An aspartate sits among the hydrophobic side chains of the first helix of this C4-type zinc ribbon domain-containing protein, where its carboxylate can accept hydrogen bonds from a binder's backbone. The binder here is a nanobody. Every structure and outcome below is a computed prediction, with no experiment behind it.

Target sequence: MNKVMEKLISLHDLDVMISDLANKDISRQEKKLGLYPEAAVAELRKMRDQLASTIDRKHRDMYDRLAGHYGNAVVPVVNQRCSGCLTQLPTAFFASPDRNDQVVTCPSCGRFIYWCD

Starting nanobody: QLQLVESGGGLVQAGGSMRLSCAASGFLLWLSMGWHRQAPGKQRELVAKIYLGGTYYDDSVKGRFTISRDNTKNTVYLQMNSLKVEDTAVYYCAAKAMLAMRRFDYWGQGTQVTVSS

Structure prediction before any mutation:
Amino acid sequence: MNKVMEKLISLHDLDVMISDLANKDISRQEKKLGLYPEAAVAELRKMRDQLASTIDRKHRDMYDRLAGHYGNAVVPVVNQRCSGCLTQLPTAFFASPDRNDQVVTCPSCGRFIYWCD
Amino acid sequence: QLQLVESGGGLVQAGGSMRLSCAASGFLLWLSMGWHRQAPGKQRELVAKIYLGGTYYDDSVKGRFTISRDNTKNTVYLQMNSLKVEDTAVYYCAAKAMLAMRRFDYWGQGTQVTVSS
């Protein structure tokens, strides 16, 4: 997978984890995983800031604008659709075995997209 | 590919000190990093682990070993003081990572620590 794309996915993972911990309706079983002390939130925010600093300004600015506008910036392709806007992707997106080797955006909504295999 | 590389092992006299390092090449979002050890003819055992908001130490190393993490270098350190002959083992770095909300376990190849009396 493209290294910039991996960073963008990980930045999204961190933002999801931080958002989930900010939502206080987390179950007792999730607390047993050790994810919910306030120290864990502070550590996640530090990790998020450090990761963001390693992403070039162009992609970081794109991420921030998309996350601000849509609430997310990076989404998987599911059933040949962008899972952010649900628009079906052109067939050319599925012909390449190297589709995760580049930073790819949805032609409809502009979110970063990736394939889970 | 993502990998863990241990360094810092070798021969040391009992009562001495040694510092192990484990560098993660590639990326990025590590939920936990730590050290296991395996003496000849014994099962691999967890020695120390650093995770979000906490640390763990095996009772046999508490007060003697200190784990620390440098997130800017994706590196974990094990400072081993007051070493004993029974600390002789191959020490393995281990990490649990996340990408696209999926969890992955990684292991280093190991570094030999030999404590002579």
């Amino acid at each position: 997978m493209n290294k910039v794309m991996e960073k963008l996915i990980s930045l999204h993972d961190l933002d999801v984890m931080i958002s989930d911990l900010a939502n206080k309706d987390i179950s007792r079983q999730e607390k047993k995983l050790g994810l919910y002390p306030e120290a864990a939130v502070a550590e996640l925010r530090k990790m998020r800031d450090q990761l963001a600093s390693t992403i070039d300004r162009k992609h970081r600015d794109m991420y921030d604008r998309l996350a601000g506008h849509y609430g997310n910036a990076v989404v998987p392709v599911v059933n040949q659709r962008c899972s952010g806007c649900l628009t079906q992707l052109p067939t050319a997106f599925f012909a390449s075995p190297d589709r995760n080797d580049q930073v790819v955006t949805c032609p409809s909504c502009g979110r970063f997209i990736y394939w889970c295999d | 590919q993502l990998q863990l590389v241990e360094s810092g092992g070798g021969l040391v006299q009992a009562g001495g000190s040694m510092r192990l390092s484990c560098a993660a090449s590639g990326f990025l979002l590590w939920l936990s990093m730590g050290w296991h050890r395996q003496a000849p003819g014994k099962q691999r055992e967890l020695v120390a682990k650093i995770y979000l908001g906490g640390t763990y130490y095996d009772d046999s190393v508490k007060g003697r070993f200190t784990i620390s993490r440098d997130n800017t270098k994706n590196t974990v350190y094990l400072q081993m003081n007051s070493l004993k002959v029974e600390d002789t083992a191959v020490y393995y770095c281990a990490a649990k990572a996340m990408l696209a909300m999926r969890r992955f376990d990684y292991w280093g190849q190991g570094t030999q620590v030999t404590v002579s009396s």

Residues are numbered sequentially along each chain, not by an antibody scheme. The aspartate, target D13, hydrogen bonds to the backbone of binder A100 and M101 in CDR3. CDR1 lies along the same helix, while CDR2 meets a second helix around target L44. Each design is compared with the reference, the best design so far, beginning with the starting nanobody.

## Design 1

What happens with L29Y in CDR1?

Result: The design ranks worse. L29 rests against target L14, whereas the tyrosine variant cannot be placed reliably. A large ring may be too bulky for this spot.

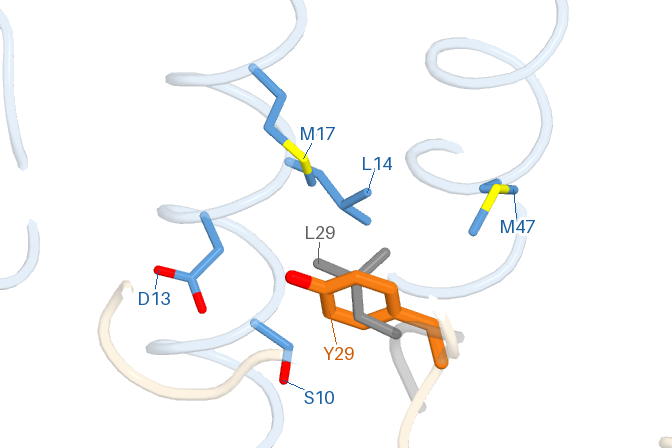
L29Y is shown near target S10, L14 and M17, with the old side chain gray, the new one orange and the target's residues blue. Throughout, dashed lines are the polar contacts of just the one model drawn; the text counts only contacts that most of the models share.

## Design 2

How do three polar edits, L28S, L29T and M101N, fare?

Result: Predicted binding is reduced. In the reference, L28 lies against target E6, K7 and S10, L29 against target L14, and M101 against target D13 and V16. The variant has no dependable pose, perhaps because short polar side chains cover these surfaces poorly.

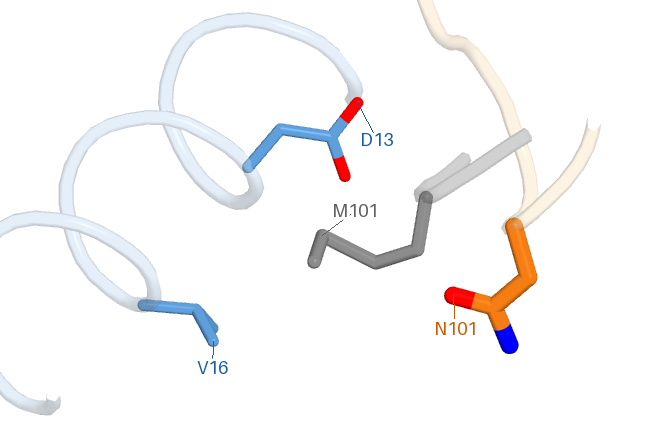
M101N is overlaid on the earlier pose beside target D13 and V16.

## Design 3

What about W30I, L99K and M101N together?

Result: This is a poorer predicted binder, and its placement is uncertain. W30 only grazes target M47, but L99 covers target I9 and M101 meets target D13 and V16. A charge and an amide may suit that partly hydrophobic patch less well.

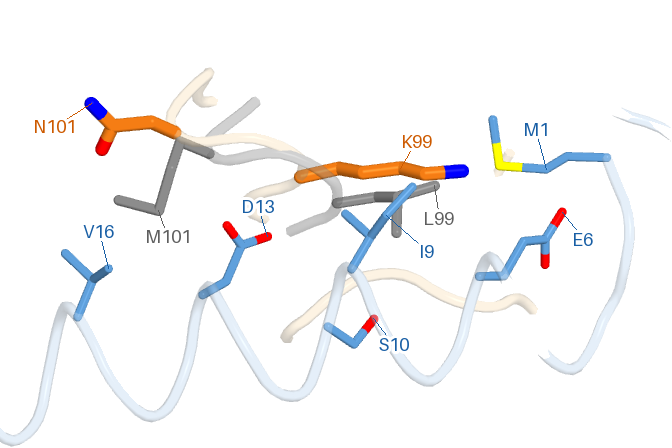
M101N and L99K appear with target E6, I9, D13 and V16.

## Design 4

What do F27Y and L29V do in CDR1?

Result: Predicted binding is greatly improved, and both edits enter the reference. F27 hardly reaches target S10, but Y27 lies against target K3, E6 and K7 and hydrogen bonds through its backbone to target E6 and S10. V29 keeps the contact with target L14 and adds target S10. The shorter valine may let the loop settle closer, though the two edits' shares cannot be separated.

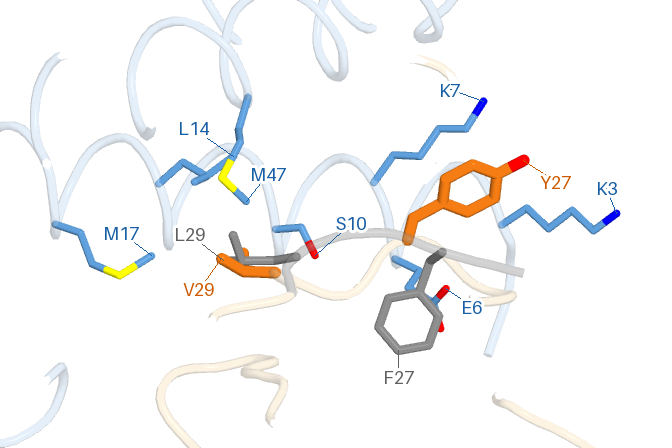
L29V and F27Y are drawn with target K3, E6, K7, S10 and L14.

## Design 5

How does the new reference respond to L28Q, L99P and R103T?

Result: The variant ranks far worse, with no trustworthy pose. L28 and R103 make only glancing contacts in the reference, while L99 sits on target E6 and I9. Proline could lose that packing and distort the neighboring backbone that bonds to target D13.

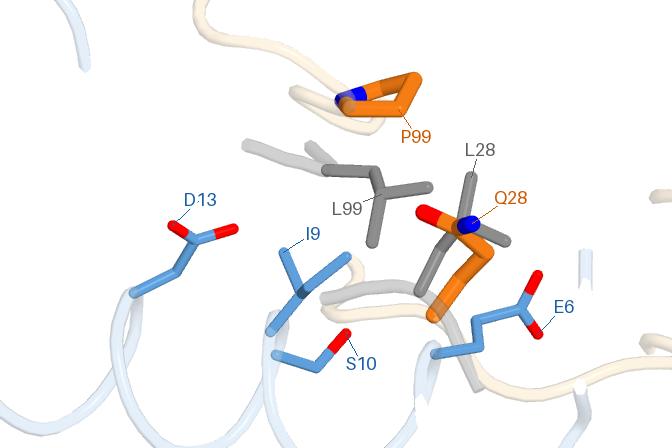
L99P and L28Q are laid onto the earlier pose near target E6, I9, S10 and D13.

## Design 6

What follows from pairing Y27L with L99N?

Result: The pair is computed to be strongly unfavorable. It removes the ring lying along target K3, E6 and K7 and puts a polar amide where leucine covers target I9. No reliable pose emerges to show which matters more.

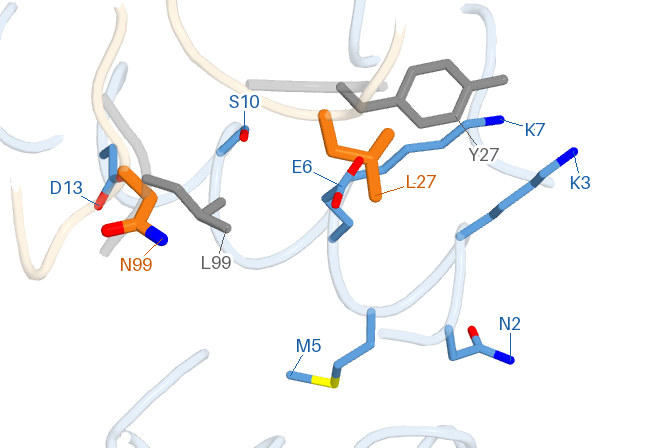
Y27L and L99N are overlaid on the earlier pose by target K3, E6, K7 and S10.

## Design 7

Where do Y27F, L31V and G53E leave the design?

Result: Predicted binding is sharply reduced, and the pose is unresolved. Y27F drops a hydroxyl, and L31V shortens a side chain that reaches target M17 and L33. G53E adds bulk and negative charge near target E43, which might repel it.

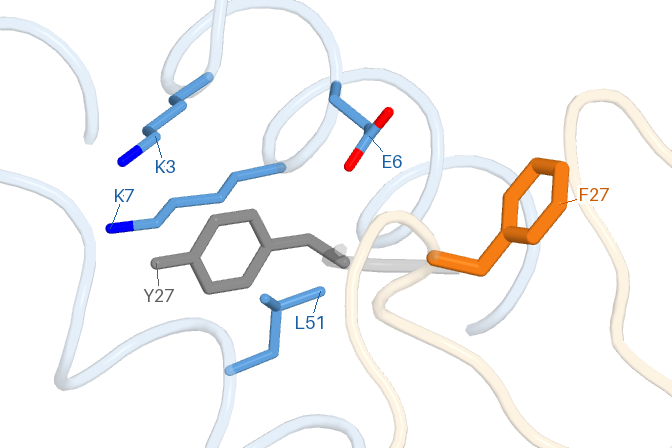
Y27F is placed on the earlier pose with target K3, E6, K7 and L51.

## Design 8

How do V29A, L99F and R103N compare with the reference?

Result: Together they rank worse. A29 keeps target L14 but loses target S10, and N103 gives up a faint contact with target K32 and L33. F99 adds target M1 to its contacts with target E6 and I9, and binder R69 gains a salt bridge to target E43. The losses apparently outweigh these gains.

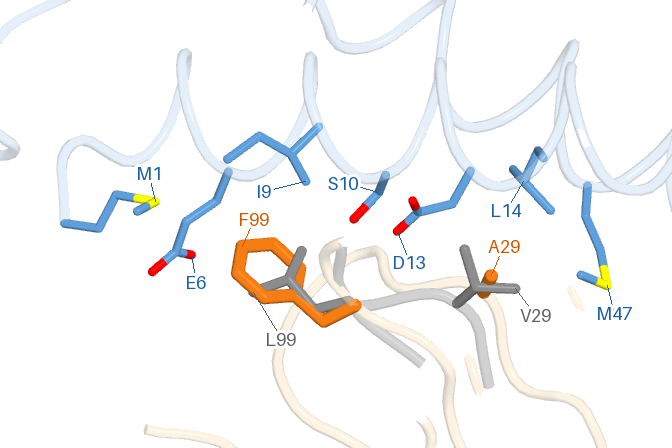
L99F and V29A are shown with target M1, E6, I9, S10 and L14.

## Design 9

What if V29A comes with R103K instead?

Result: This is a far poorer predicted binder, and it cannot be positioned with confidence. Alanine trims the side chain spanning target S10 and L14, while lysine keeps the charge at a marginal contact. The contacts do not explain why the drop is so large.

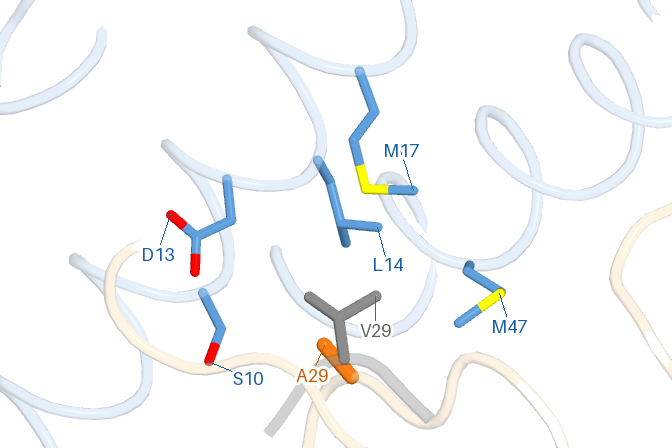
V29A appears among target S10, D13, L14, M17 and M47.

## Design 10

What is the effect of Y27F, Y51I and L99F?

Result: The design ranks better and becomes the reference. F99 covers target M1 as well as E6 and I9. F27 loses the tyrosine's contacts, and I51 gives up a light touch on target Y36 and E43. The broader hydrophobic face at 99 is a plausible source of the gain, but it is not tested alone.

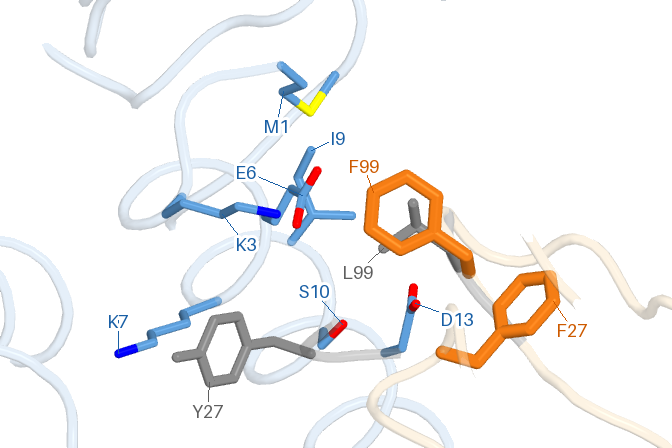
L99F and Y27F are drawn beside target M1, K3, E6, K7 and I9.

## Design 11

How does A100I in CDR3 fare on its own?

Result: The edit is predicted to be harmful. Like alanine, I100 touches target Y114 and bonds through its backbone to target D13, but binder M98 no longer rests on that aspartate. The branched side chain may nudge the loop while gaining no new partner.

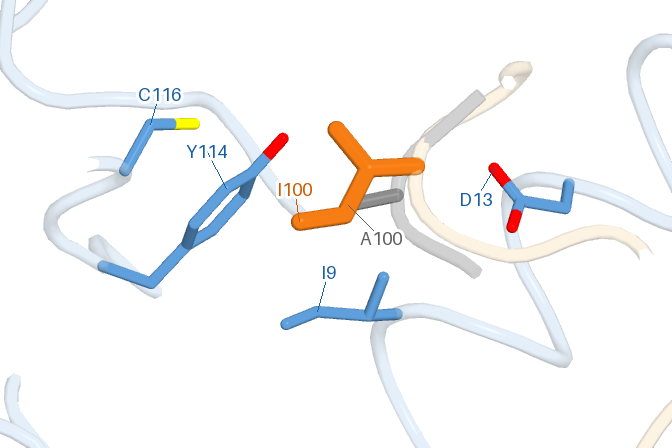
A100I is shown with target I9, D13, Y114 and C116.

## Design 12

What does V29A do alone?

Result: It is computed to be unfavorable. A29 still meets target L14 but loses target S10, and binder L28 comes away from target K7 and S10, although binder F27 picks up target L51. Valine's two methyl groups seem to help seat this stretch of CDR1.

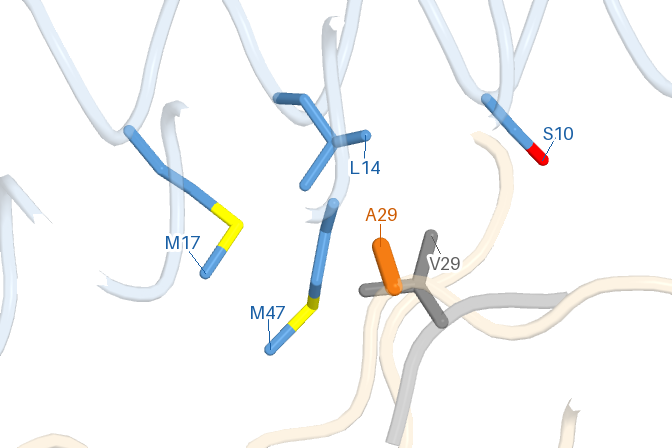
V29A is seen beside target S10, L14, M17 and M47.

## Design 13

What happens when V29L and F99L restore two starting leucines?

Result: The design ranks far worse. L29 retains target L14 without S10, and L99 retains target E6 and I9 without M1. Binder L28 also loses target S10, and binder L52 loses target A40. Since both positions stay hydrophobic, shape probably makes the difference.

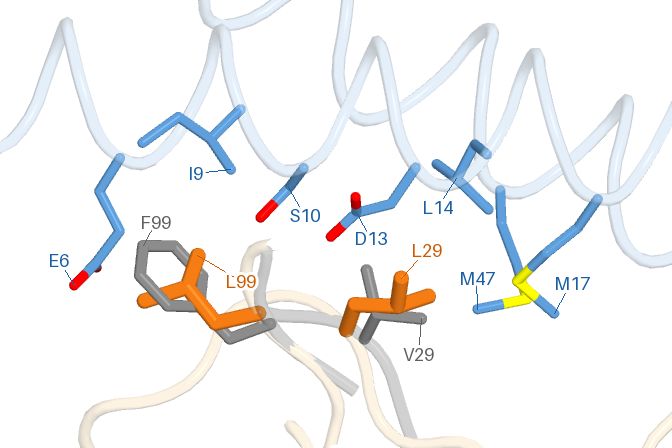
F99L and V29L appear with target E6, I9, S10 and L14.

## Design 14

What does L28Y do to the ranking?

Result: It gives a better predicted binder and is carried forward. L28 contacts target K7 and S10, and Y28 keeps both while reaching target E6 and L51. The longer, flat side chain appears to bridge the two target helices.

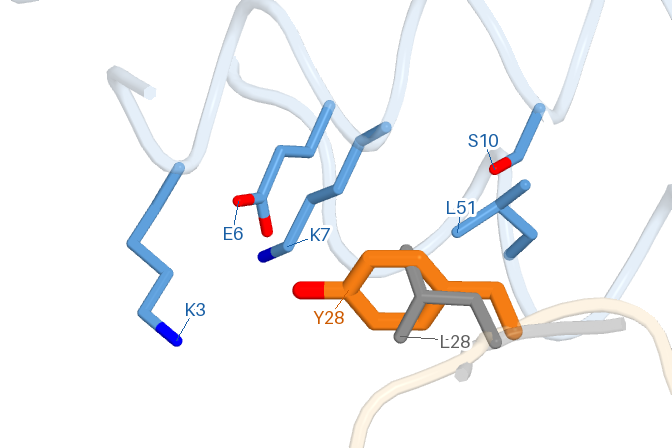
L28Y is drawn with target K3, E6, K7, S10 and L51.

## Design 15

How does I51Y, a return to the starting residue, compare?

Result: Predicted binding is essentially unchanged, so the reference keeps I51. Isoleucine only brushes target E43, while tyrosine hydrogen bonds to the backbone of target L33. That bond may do little more than replace one made with water.

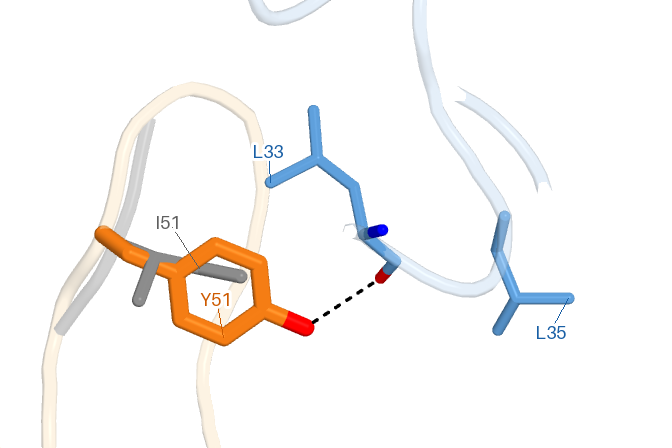
I51Y is shown near target L33 and L35.

## Design 16

What comes of combining L52S and F99L?

Result: The combination is predicted to be very harmful, and it leaves no convincing pose. In the reference, L52 covers target A40 and L44, and F99 covers target M1, E6 and I9. Shrinking both probably loosens hydrophobic packing on the two helices at once.

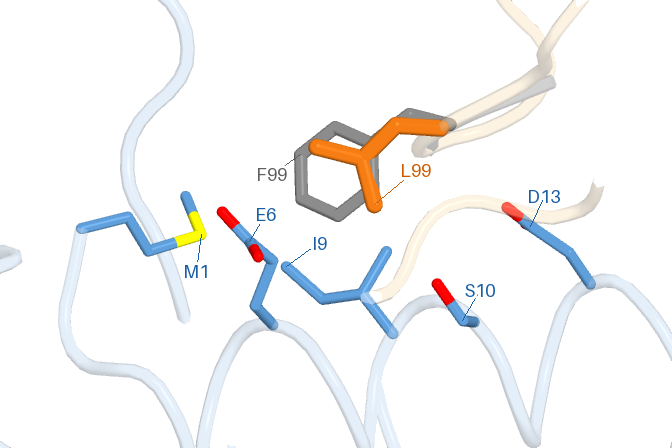
F99L is overlaid on the earlier pose near target M1, E6 and I9.

## Design 17

How do Y28L, W30I and F99L fare together?

Result: Predicted binding is greatly reduced, and the pose shifts. L28 keeps only target K7 and L51, L99 keeps only target E6, and binder position 30 still just skims target M47. Binder V29 loses target S10, and binder L31 and M98 both leave target M17. New contacts, from binder L52 to target M47 and from binder M98 to target S10 and L14, do not appear to compensate. The rings at 28 and 99 may help hold the nanobody in register.

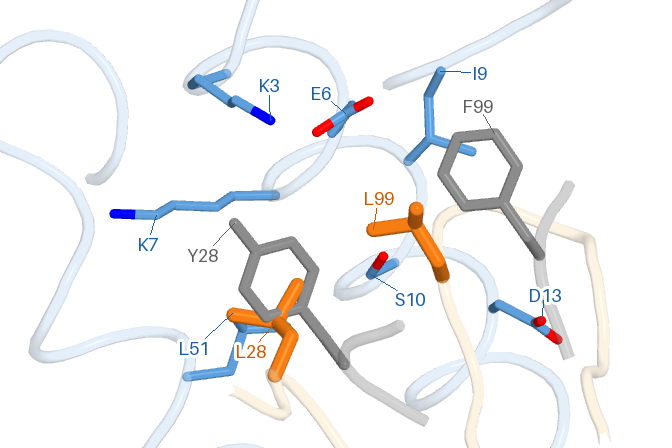
Y28L and F99L are shown with target E6, K7, I9, S10 and L51.

## The overall best design

Design 14 ranks best and is a far better predicted binder than the start, with a confidently modelled interface. It carries L28Y, L29V, Y51I and L99F, and position 27 has returned to phenylalanine.

Final nanobody: QLQLVESGGGLVQAGGSMRLSCAASGFYVWLSMGWHRQAPGKQRELVAKIILGGTYYDDSVKGRFTISRDNTKNTVYLQMNSLKVEDTAVYYCAAKAMFAMRRFDYWGQGTQVTVSS

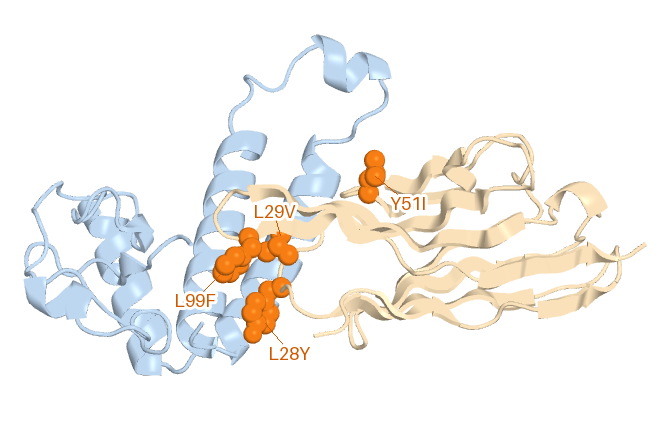
The whole final complex has the target in pale blue and the binder in pale orange, with side chains that differ from the start as orange spheres.

## What does this target want from a binder?

The predictions favor closely fitted hydrophobic packing around backbone hydrogen bonds to target D13. In CDR3, binder A100 and M101 supply those bonds, and alanine is preferred to isoleucine at 100. Binder M98 and M101 cover target M17 and V16 respectively. The best designs have phenylalanine at 99, reaching target M1, E6 and I9, although that evidence comes only from combined edits.

In CDR1, the predictions favor tyrosine over leucine at 28, spanning to target L51, and a compact, branched valine at 29 against target S10 and L14. Binder L31 on target M17, and binder L52 on target A40 and L44, complete the packing, while the backbone of binder G53 bonds to target E43. Binder position 51 accepts isoleucine or tyrosine about equally.

The predictions argue against both alanine and tyrosine at binder position 29. Designs that include a polar residue at 52, 99 or 101, proline at 99 or glutamate at 53 also rank worse, though always alongside other edits.